How does a small protein grip a surface that mixes oily side chains with charged ones? Covering nonpolar groups is usually rewarding, but taking water away from a charge is costly unless a partner replaces it. This site, on a MOSC domain-containing protein from an unclassified Catenovulum, poses that problem with phenylalanine and leucines set among several glutamates.

Target sequence: MIKAIFIAQQHKQVLSSVRTATCSAGLGIWGDRNFGKTKWPGQNITLIEAEAIEQFNQDYQQNIGWHSTRRNLVTMGISLNHLVGKRFKVGEVELLGVELCEPCQLLAKLLANETVSRAQVMSGFEFSGGLRAQILTDGNIKVGDRFQSLCLE

Starting minibinder, 94 residues: MSEEEKKLEKIAEEIVEYALKTEDEEEFKKFAKEELEKIEDSPEQYRKLRQLIARILGKRVPDWRKNAKLRRNLKGLLQALSEKEYFERQEDQI

All structures and outcomes here are computed, and none is measured experimentally. Every mutation is made in the binder, and each mutant is compared with the baseline, the best design so far.

## Mutant 1: Q90G

What happens when Q90G removes a side chain from the binder's tail?

Result: The mutant comes out behind in the prediction. Gln90 rests against target Cys104, and with glycine the binder has no reliable placement. Lost packing or a floppier tail may be responsible.

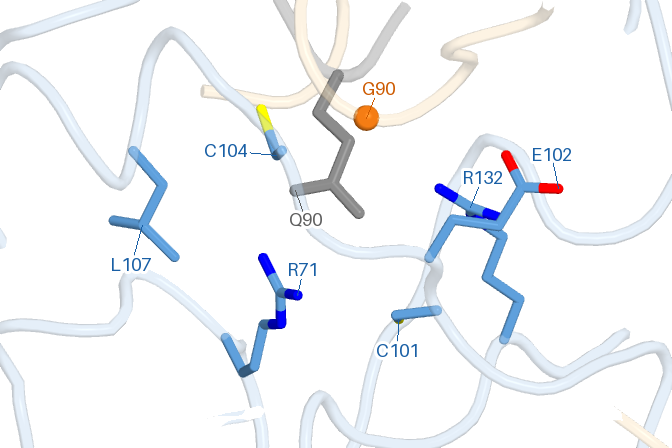
Q90G near target Glu102, Cys104 and Arg132, with the old side chain gray, the new residue orange and the target's residues blue. The close-ups each come from a single predicted structure, whose polar contacts are dashed; a bond that most other predictions lack is treated as absent in the text.

## Mutant 2: G58K and K66R

How does the binder respond to G58K in helix 3 with K66R in the following loop?

Result: The pair is predicted to be very harmful. The Gly58 backbone hydrogen-bonds to target Ser79, while Lys66 only grazes target Gln55. No dependable complex emerges. Lysine may crowd a close backbone approach, though neither mutation is tested alone.

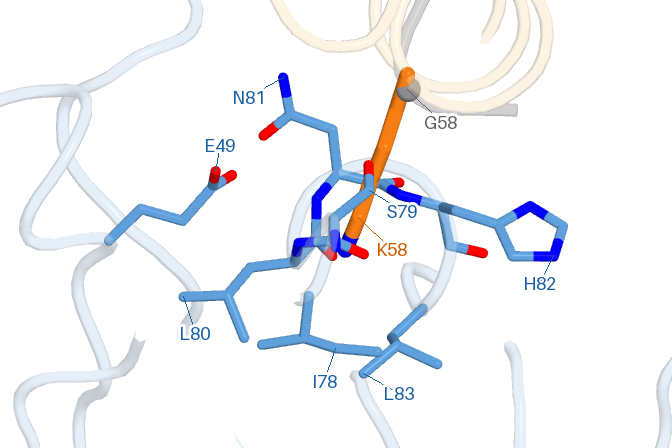
G58K, laid onto the earlier pose, near target Ser79, Asn81 and His82.

## Mutant 3: L78V

What does a shorter branched side chain, L78V, do in helix 4?

Result: It outperforms the baseline by a wide margin in silico and is carried forward. Val78 touches target Glu126 and Phe127 as leucine does, and binder Gln93 gains packing and a hydrogen bond with target Asn34. Less bulk may let the helix settle more comfortably.

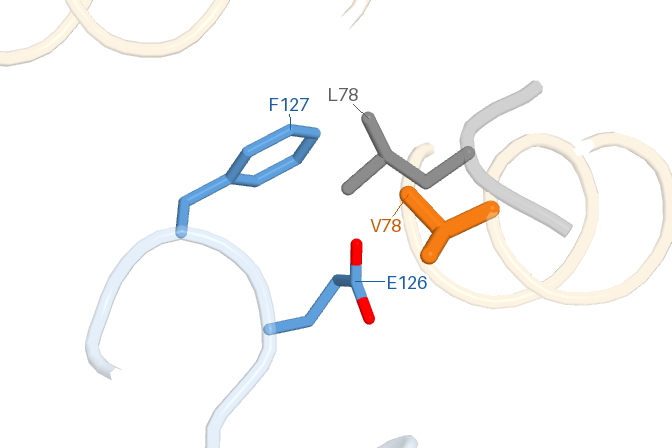
L78V beside target Glu126 and Phe127.

## Mutant 4: R47H and L57A

What follows from changing helix 3 with both R47H and L57A?

Result: Together they are predicted to destabilize the complex severely. In the baseline, Arg47 forms a salt bridge with target Glu99 and Leu57 lies against target Phe127. The mutant cannot be placed with confidence. Histidine is mostly uncharged and alanine has little reach, so either could be the cause.

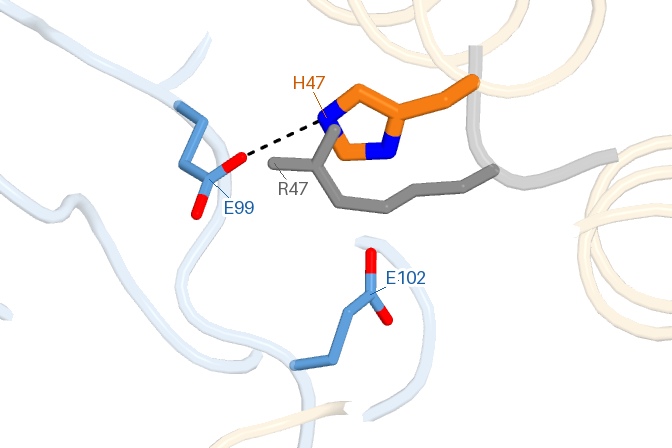
R47H near target Glu99 and Glu102.

## Mutant 5: V78A

And if V78A trims the helix 4 side chain further?

Result: This is predicted to be harmless, without clear gain, so valine stays. Ala78 touches target Ser123 and Glu126 but leaves Phe127. Elsewhere, binder Lys75 gains a salt bridge with target Asp59 and binder Gly58 loses its hydrogen bond, so gains and losses may cancel.

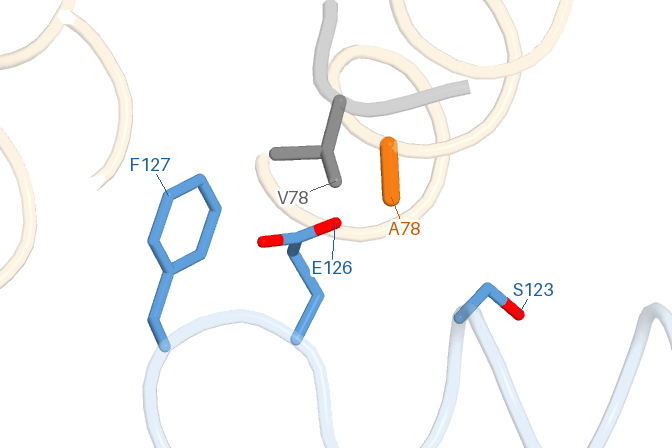
V78A with target Ser123, Glu126 and Phe127.

## Mutant 6: R65E

What does a charge reversal, R65E, do in the loop after helix 3?

Result: It is computed to be highly unfavorable. Arg65 pairs with the target's Glu49, lies on its Ala52 and Gln55, and hydrogen-bonds to its Ser128. Glutamate leaves the pose uncertain, plausibly because it covers less surface and brings negative charge to an acidic patch.

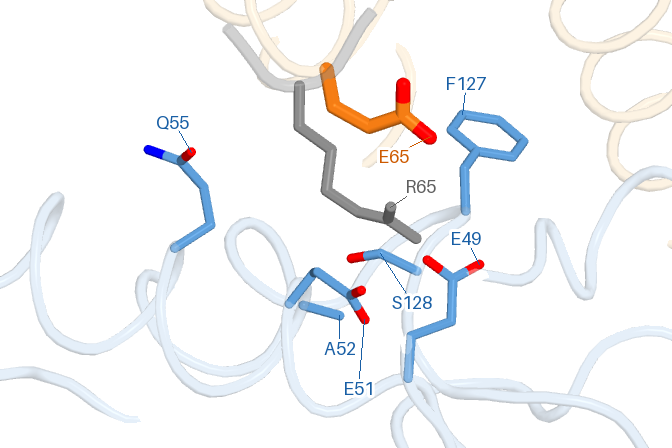
R65E among target Glu49, Ala52, Gln55 and Ser128.

## Mutant 7: R65Q

How does a neutral replacement, R65Q, compare?

Result: It too comes out far behind in the prediction. No convincing arrangement replaces arginine's contacts. Since glutamine is uncharged, repulsion cannot explain both outcomes, and arginine's reach across target Ala52 and Gln55 may matter.

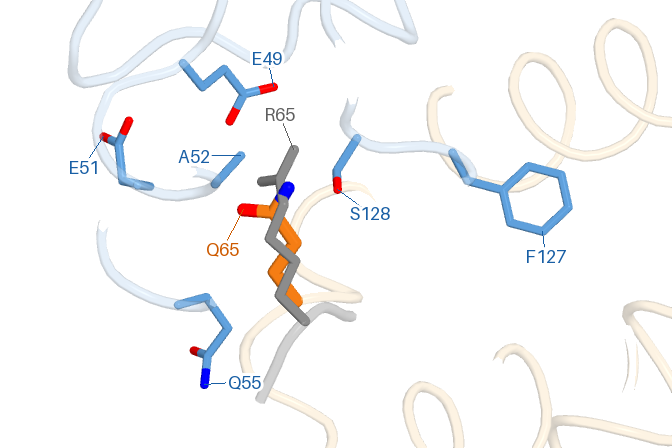
R65Q among target Glu49, Ala52, Gln55 and Ser128.

## Mutant 8: W64H

What happens when W64H puts a smaller, more polar ring in the same loop?

Result: The mutation is predicted to stabilize the complex and joins the baseline. Trp64 leans on target Phe127, whereas His64 only brushes target Asn81, Phe127 and Ser128, which hardly explains a gain. The benefit may be indirect: binder Arg71 gains a hydrogen bond to the target's Gly124 backbone, and binder Arg50 trades a salt bridge with target Glu126 for packing against Leu100.

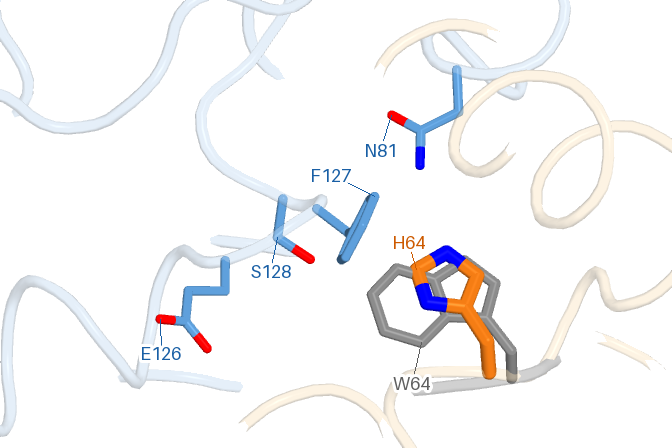
W64H near target Asn81, Phe127 and Ser128.

## Mutant 9: Q51E and K66E

How do two added acids fare, Q51E in helix 3 and K66E in the loop?

Result: They underperform badly in silico. Gln51 contacts target Val84, Glu99 and Leu100, hydrogen-bonding to the Leu100 backbone, while Lys66 scarcely meets target Gln55. The mutant finds no trustworthy pose. Glu51 lacks an amide donor and may repel target Glu99, although K66E could contribute.

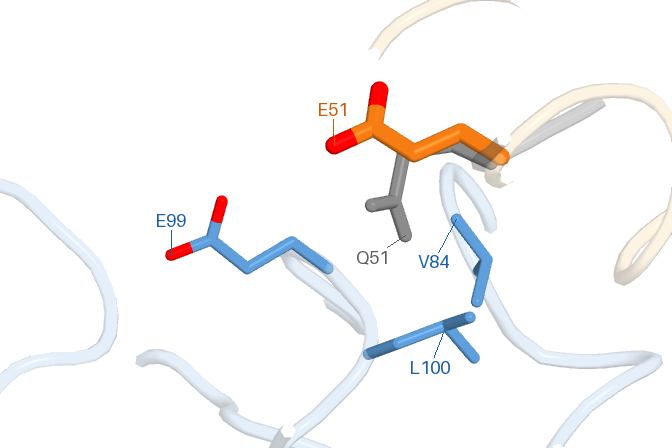
Q51E beside target Val84, Glu99 and Leu100.

## Mutant 10: R65F and K75N

What about an aromatic ring in the loop, R65F, together with K75N in helix 4?

Result: The pair is computed to be favorable, and both are kept. Phe65 gives up the salt bridge with target Glu49 but spreads over target Glu51, Ala52, Gln55 and Ser128, suggesting that coverage can stand in for charge. Asn75 hydrogen-bonds to target Glu126 and the Ser123 backbone, residues that lysine hardly reaches. Binder His64 also gains hydrogen bonds to target Asn81 and the Phe127 backbone. Neither mutation can take sole credit.

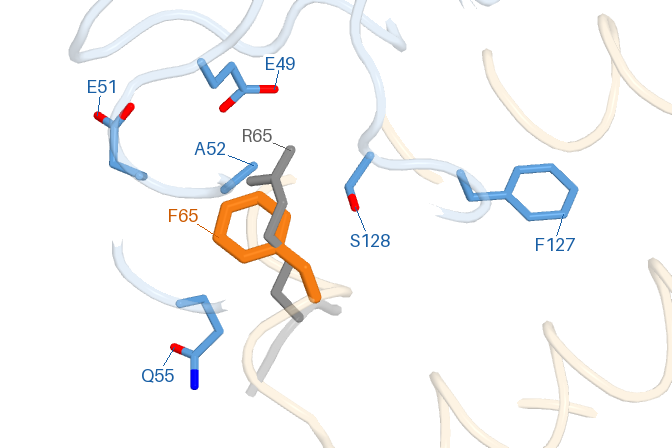
R65F among target Glu51, Ala52, Gln55 and Ser128.

## Mutant 11: Q51F and K66N

What does a ring in helix 3, Q51F, do alongside the loop mutation K66N?

Result: The combination is predicted to be strongly harmful. Gln51's contacts with target Glu99 and Leu100 disappear, as does Lys66's with target Gln55. The binder shifts, and neither new residue finds a lasting partner. Phenylalanine's inability to replace the amide's hydrogen bond may be part of the reason.

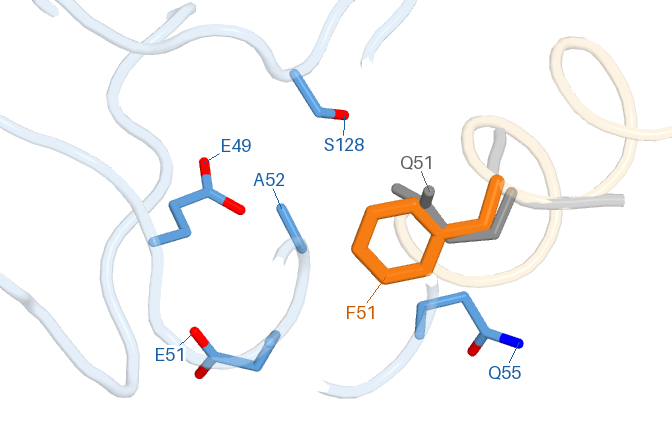
Q51F, with the old binder laid onto the new pose, and target Glu49, Ala52, Gln55 and Ser128.

## Mutant 12: R55K and N75D

How much do two swaps between related residues matter, R55K in helix 3 and N75D in helix 4?

Result: The mutant falls far behind in the prediction. Arg55 lies against target His82 and Val84 and hydrogen-bonds to the Val84 backbone, while lysine makes only glancing contact. Asp75 loses asparagine's bonds to target Ser123 and Glu126, presumably because a carboxylate cannot donate them. New salt bridges from binder Arg47 and Arg50 do not compensate.

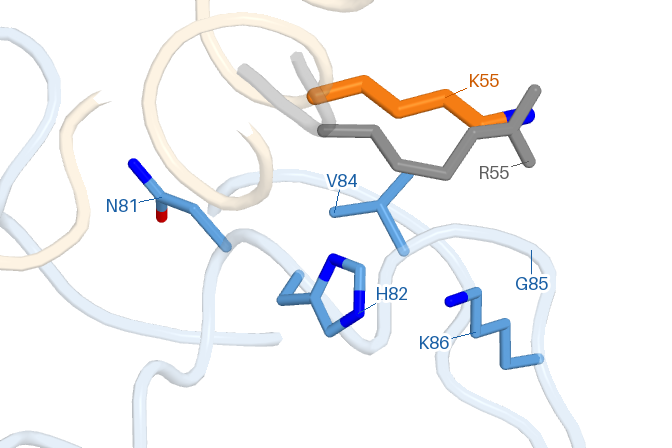
R55K near target Asn81, His82 and Val84.

## Mutant 13: Q90G

What does the tail mutation Q90G do on the present baseline?

Result: This time it comes out about level in the prediction, and glutamine stays. Gln90 now only skims target Glu102, Pro103, Cys104 and Arg132, and glycine still brushes the latter two. There is probably little to lose, so a mutation's cost can depend on its background.

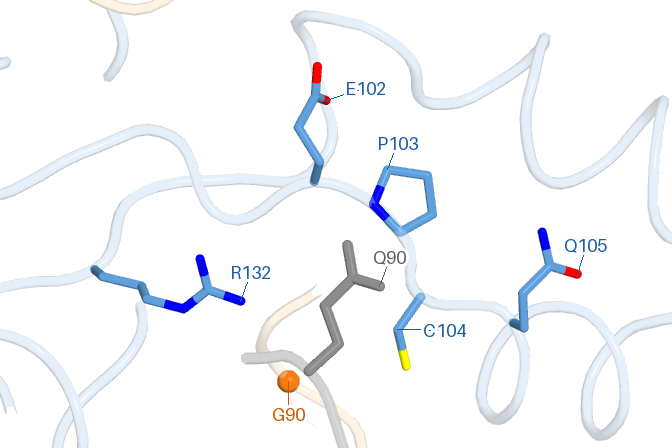
Q90G near target Glu102, Pro103, Cys104 and Arg132.

## Mutant 14: L57A and D92E

What if L57A in helix 3 is paired with D92E in the tail?

Result: A large destabilization is predicted. Leu57 presses on target Phe127, whereas Asp92 lightly touches target His11 and Lys37. The mutant's placement is unresolved. Both mutants containing L57A fare poorly, which points to lost nonpolar packing without isolating it.

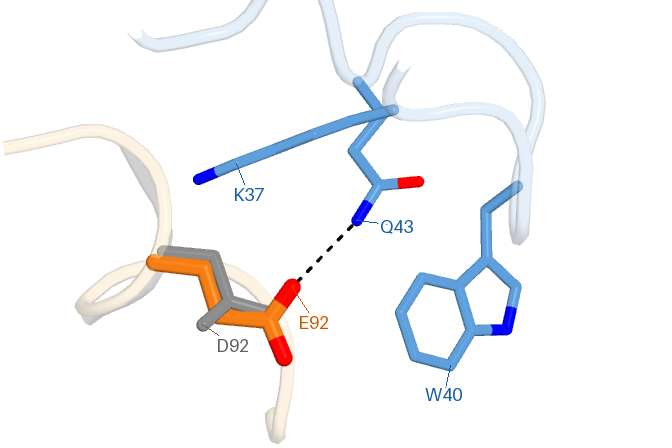
D92E near target Lys37, Trp40 and Gln43.

## Mutant 15: I53V

Does removing one carbon from helix 3, with I53V, make a difference?

Result: The change is computed to be roughly neutral and is not adopted. Both isoleucine and valine meet target Phe127, so the extra carbon appears dispensable.

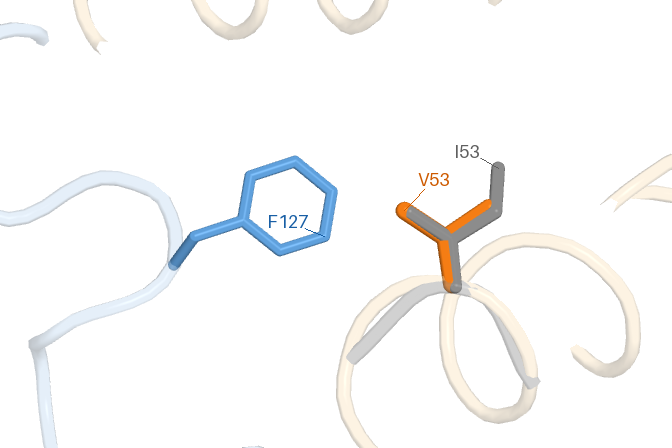
I53V beside target Phe127.

## Mutant 16: Q51R and A54Q

How does helix 3 respond to the longer side chains of Q51R and A54Q?

Result: The mutant underperforms heavily in silico. In the baseline, Gln51 bonds to the target's Leu100 backbone and Ala54 nestles against target Leu100 and Phe127. No credible pose remains. Glutamine may not fit alanine's space, or arginine may disturb the hydrogen bond.

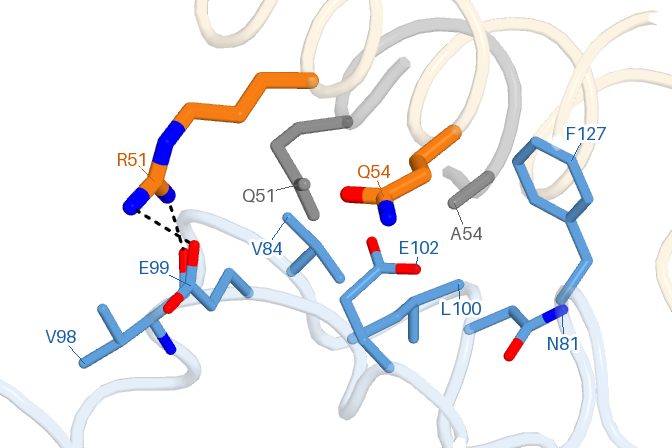
A54Q and Q51R near target Glu99, Leu100 and Phe127.

## Mutant 17: Q51N and K59S

And how does helix 3 respond to the shorter side chains of Q51N and K59S?

Result: This pair comes out ahead in the prediction and becomes the baseline. Asn51 preserves glutamine's contact with target Glu99 and its bond to the Leu100 backbone. Ser59 hydrogen-bonds to target His82, where lysine offers only packing, and binder Glu91 gains contact with target Trp40. Shorter side chains may cost less to immobilize, but the two contributions cannot be separated.

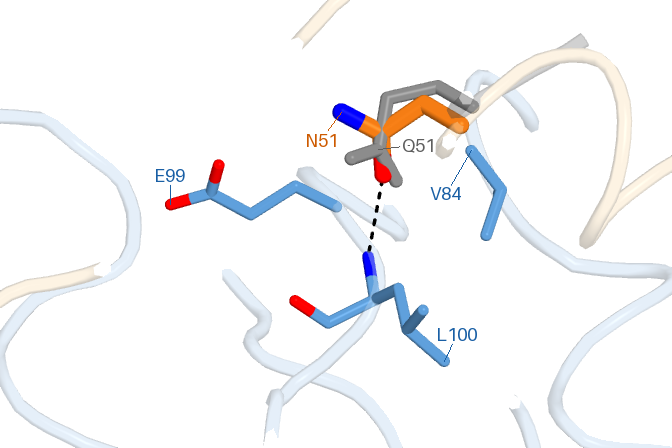
Q51N beside target Val84, Glu99 and Leu100.

## What the target wants

The best design carries Q51N, K59S, W64H, R65F, K75N and L78V, and it far outperforms the starting binder in silico, with a confidently predicted interface.

Final sequence: MSEEEKKLEKIAEEIVEYALKTEDEEEFKKFAKEELEKIEDSPEQYRKLRNLIARILGSRVPDHFKNAKLRRNLNGLVQALSEKEYFERQEDQI

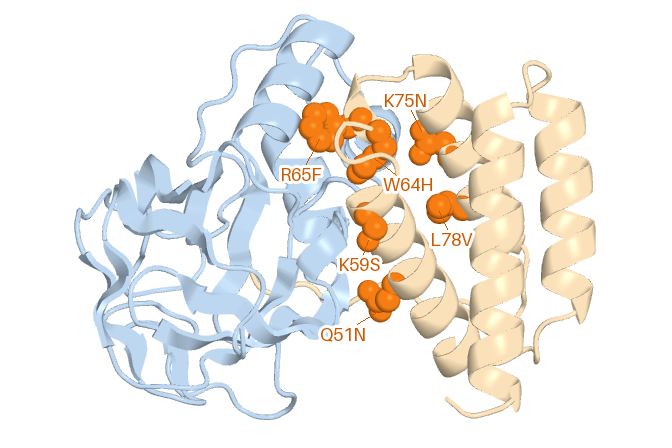
The final complex, with the target pale blue, the binder pale orange and side chains that differ from the start as orange spheres.

The predictions favor a nonpolar cradle for target Phe127, built from binder Ile53, Leu57, Leu74 and Val78. Valine serves about as well at 53, and valine or alanine is preferred to leucine at 78. In the loop, they favor histidine over tryptophan at 64 and a large side chain at 65 that covers target Ala52 and Gln55.

Around this core, they favor hydrogen-bonding partners: amides at binder positions 51 and 75 for the target's backbone, and serine at 59 for target His82. Binder Arg50 and Arg71 pair with target Glu102 and Asp59, while the tail's Ile94 lies against target Leu106, Leu107 and Leu110.

The predictions argue against glutamate or glutamine at binder position 65. Less certainly, because the evidence comes from paired mutations, they discourage enlarging Ala54 or Gly58, shortening Leu57, replacing Arg55, putting a bulky residue at 51, and turning the amides at 51 or 75 into acids beside the target's glutamates.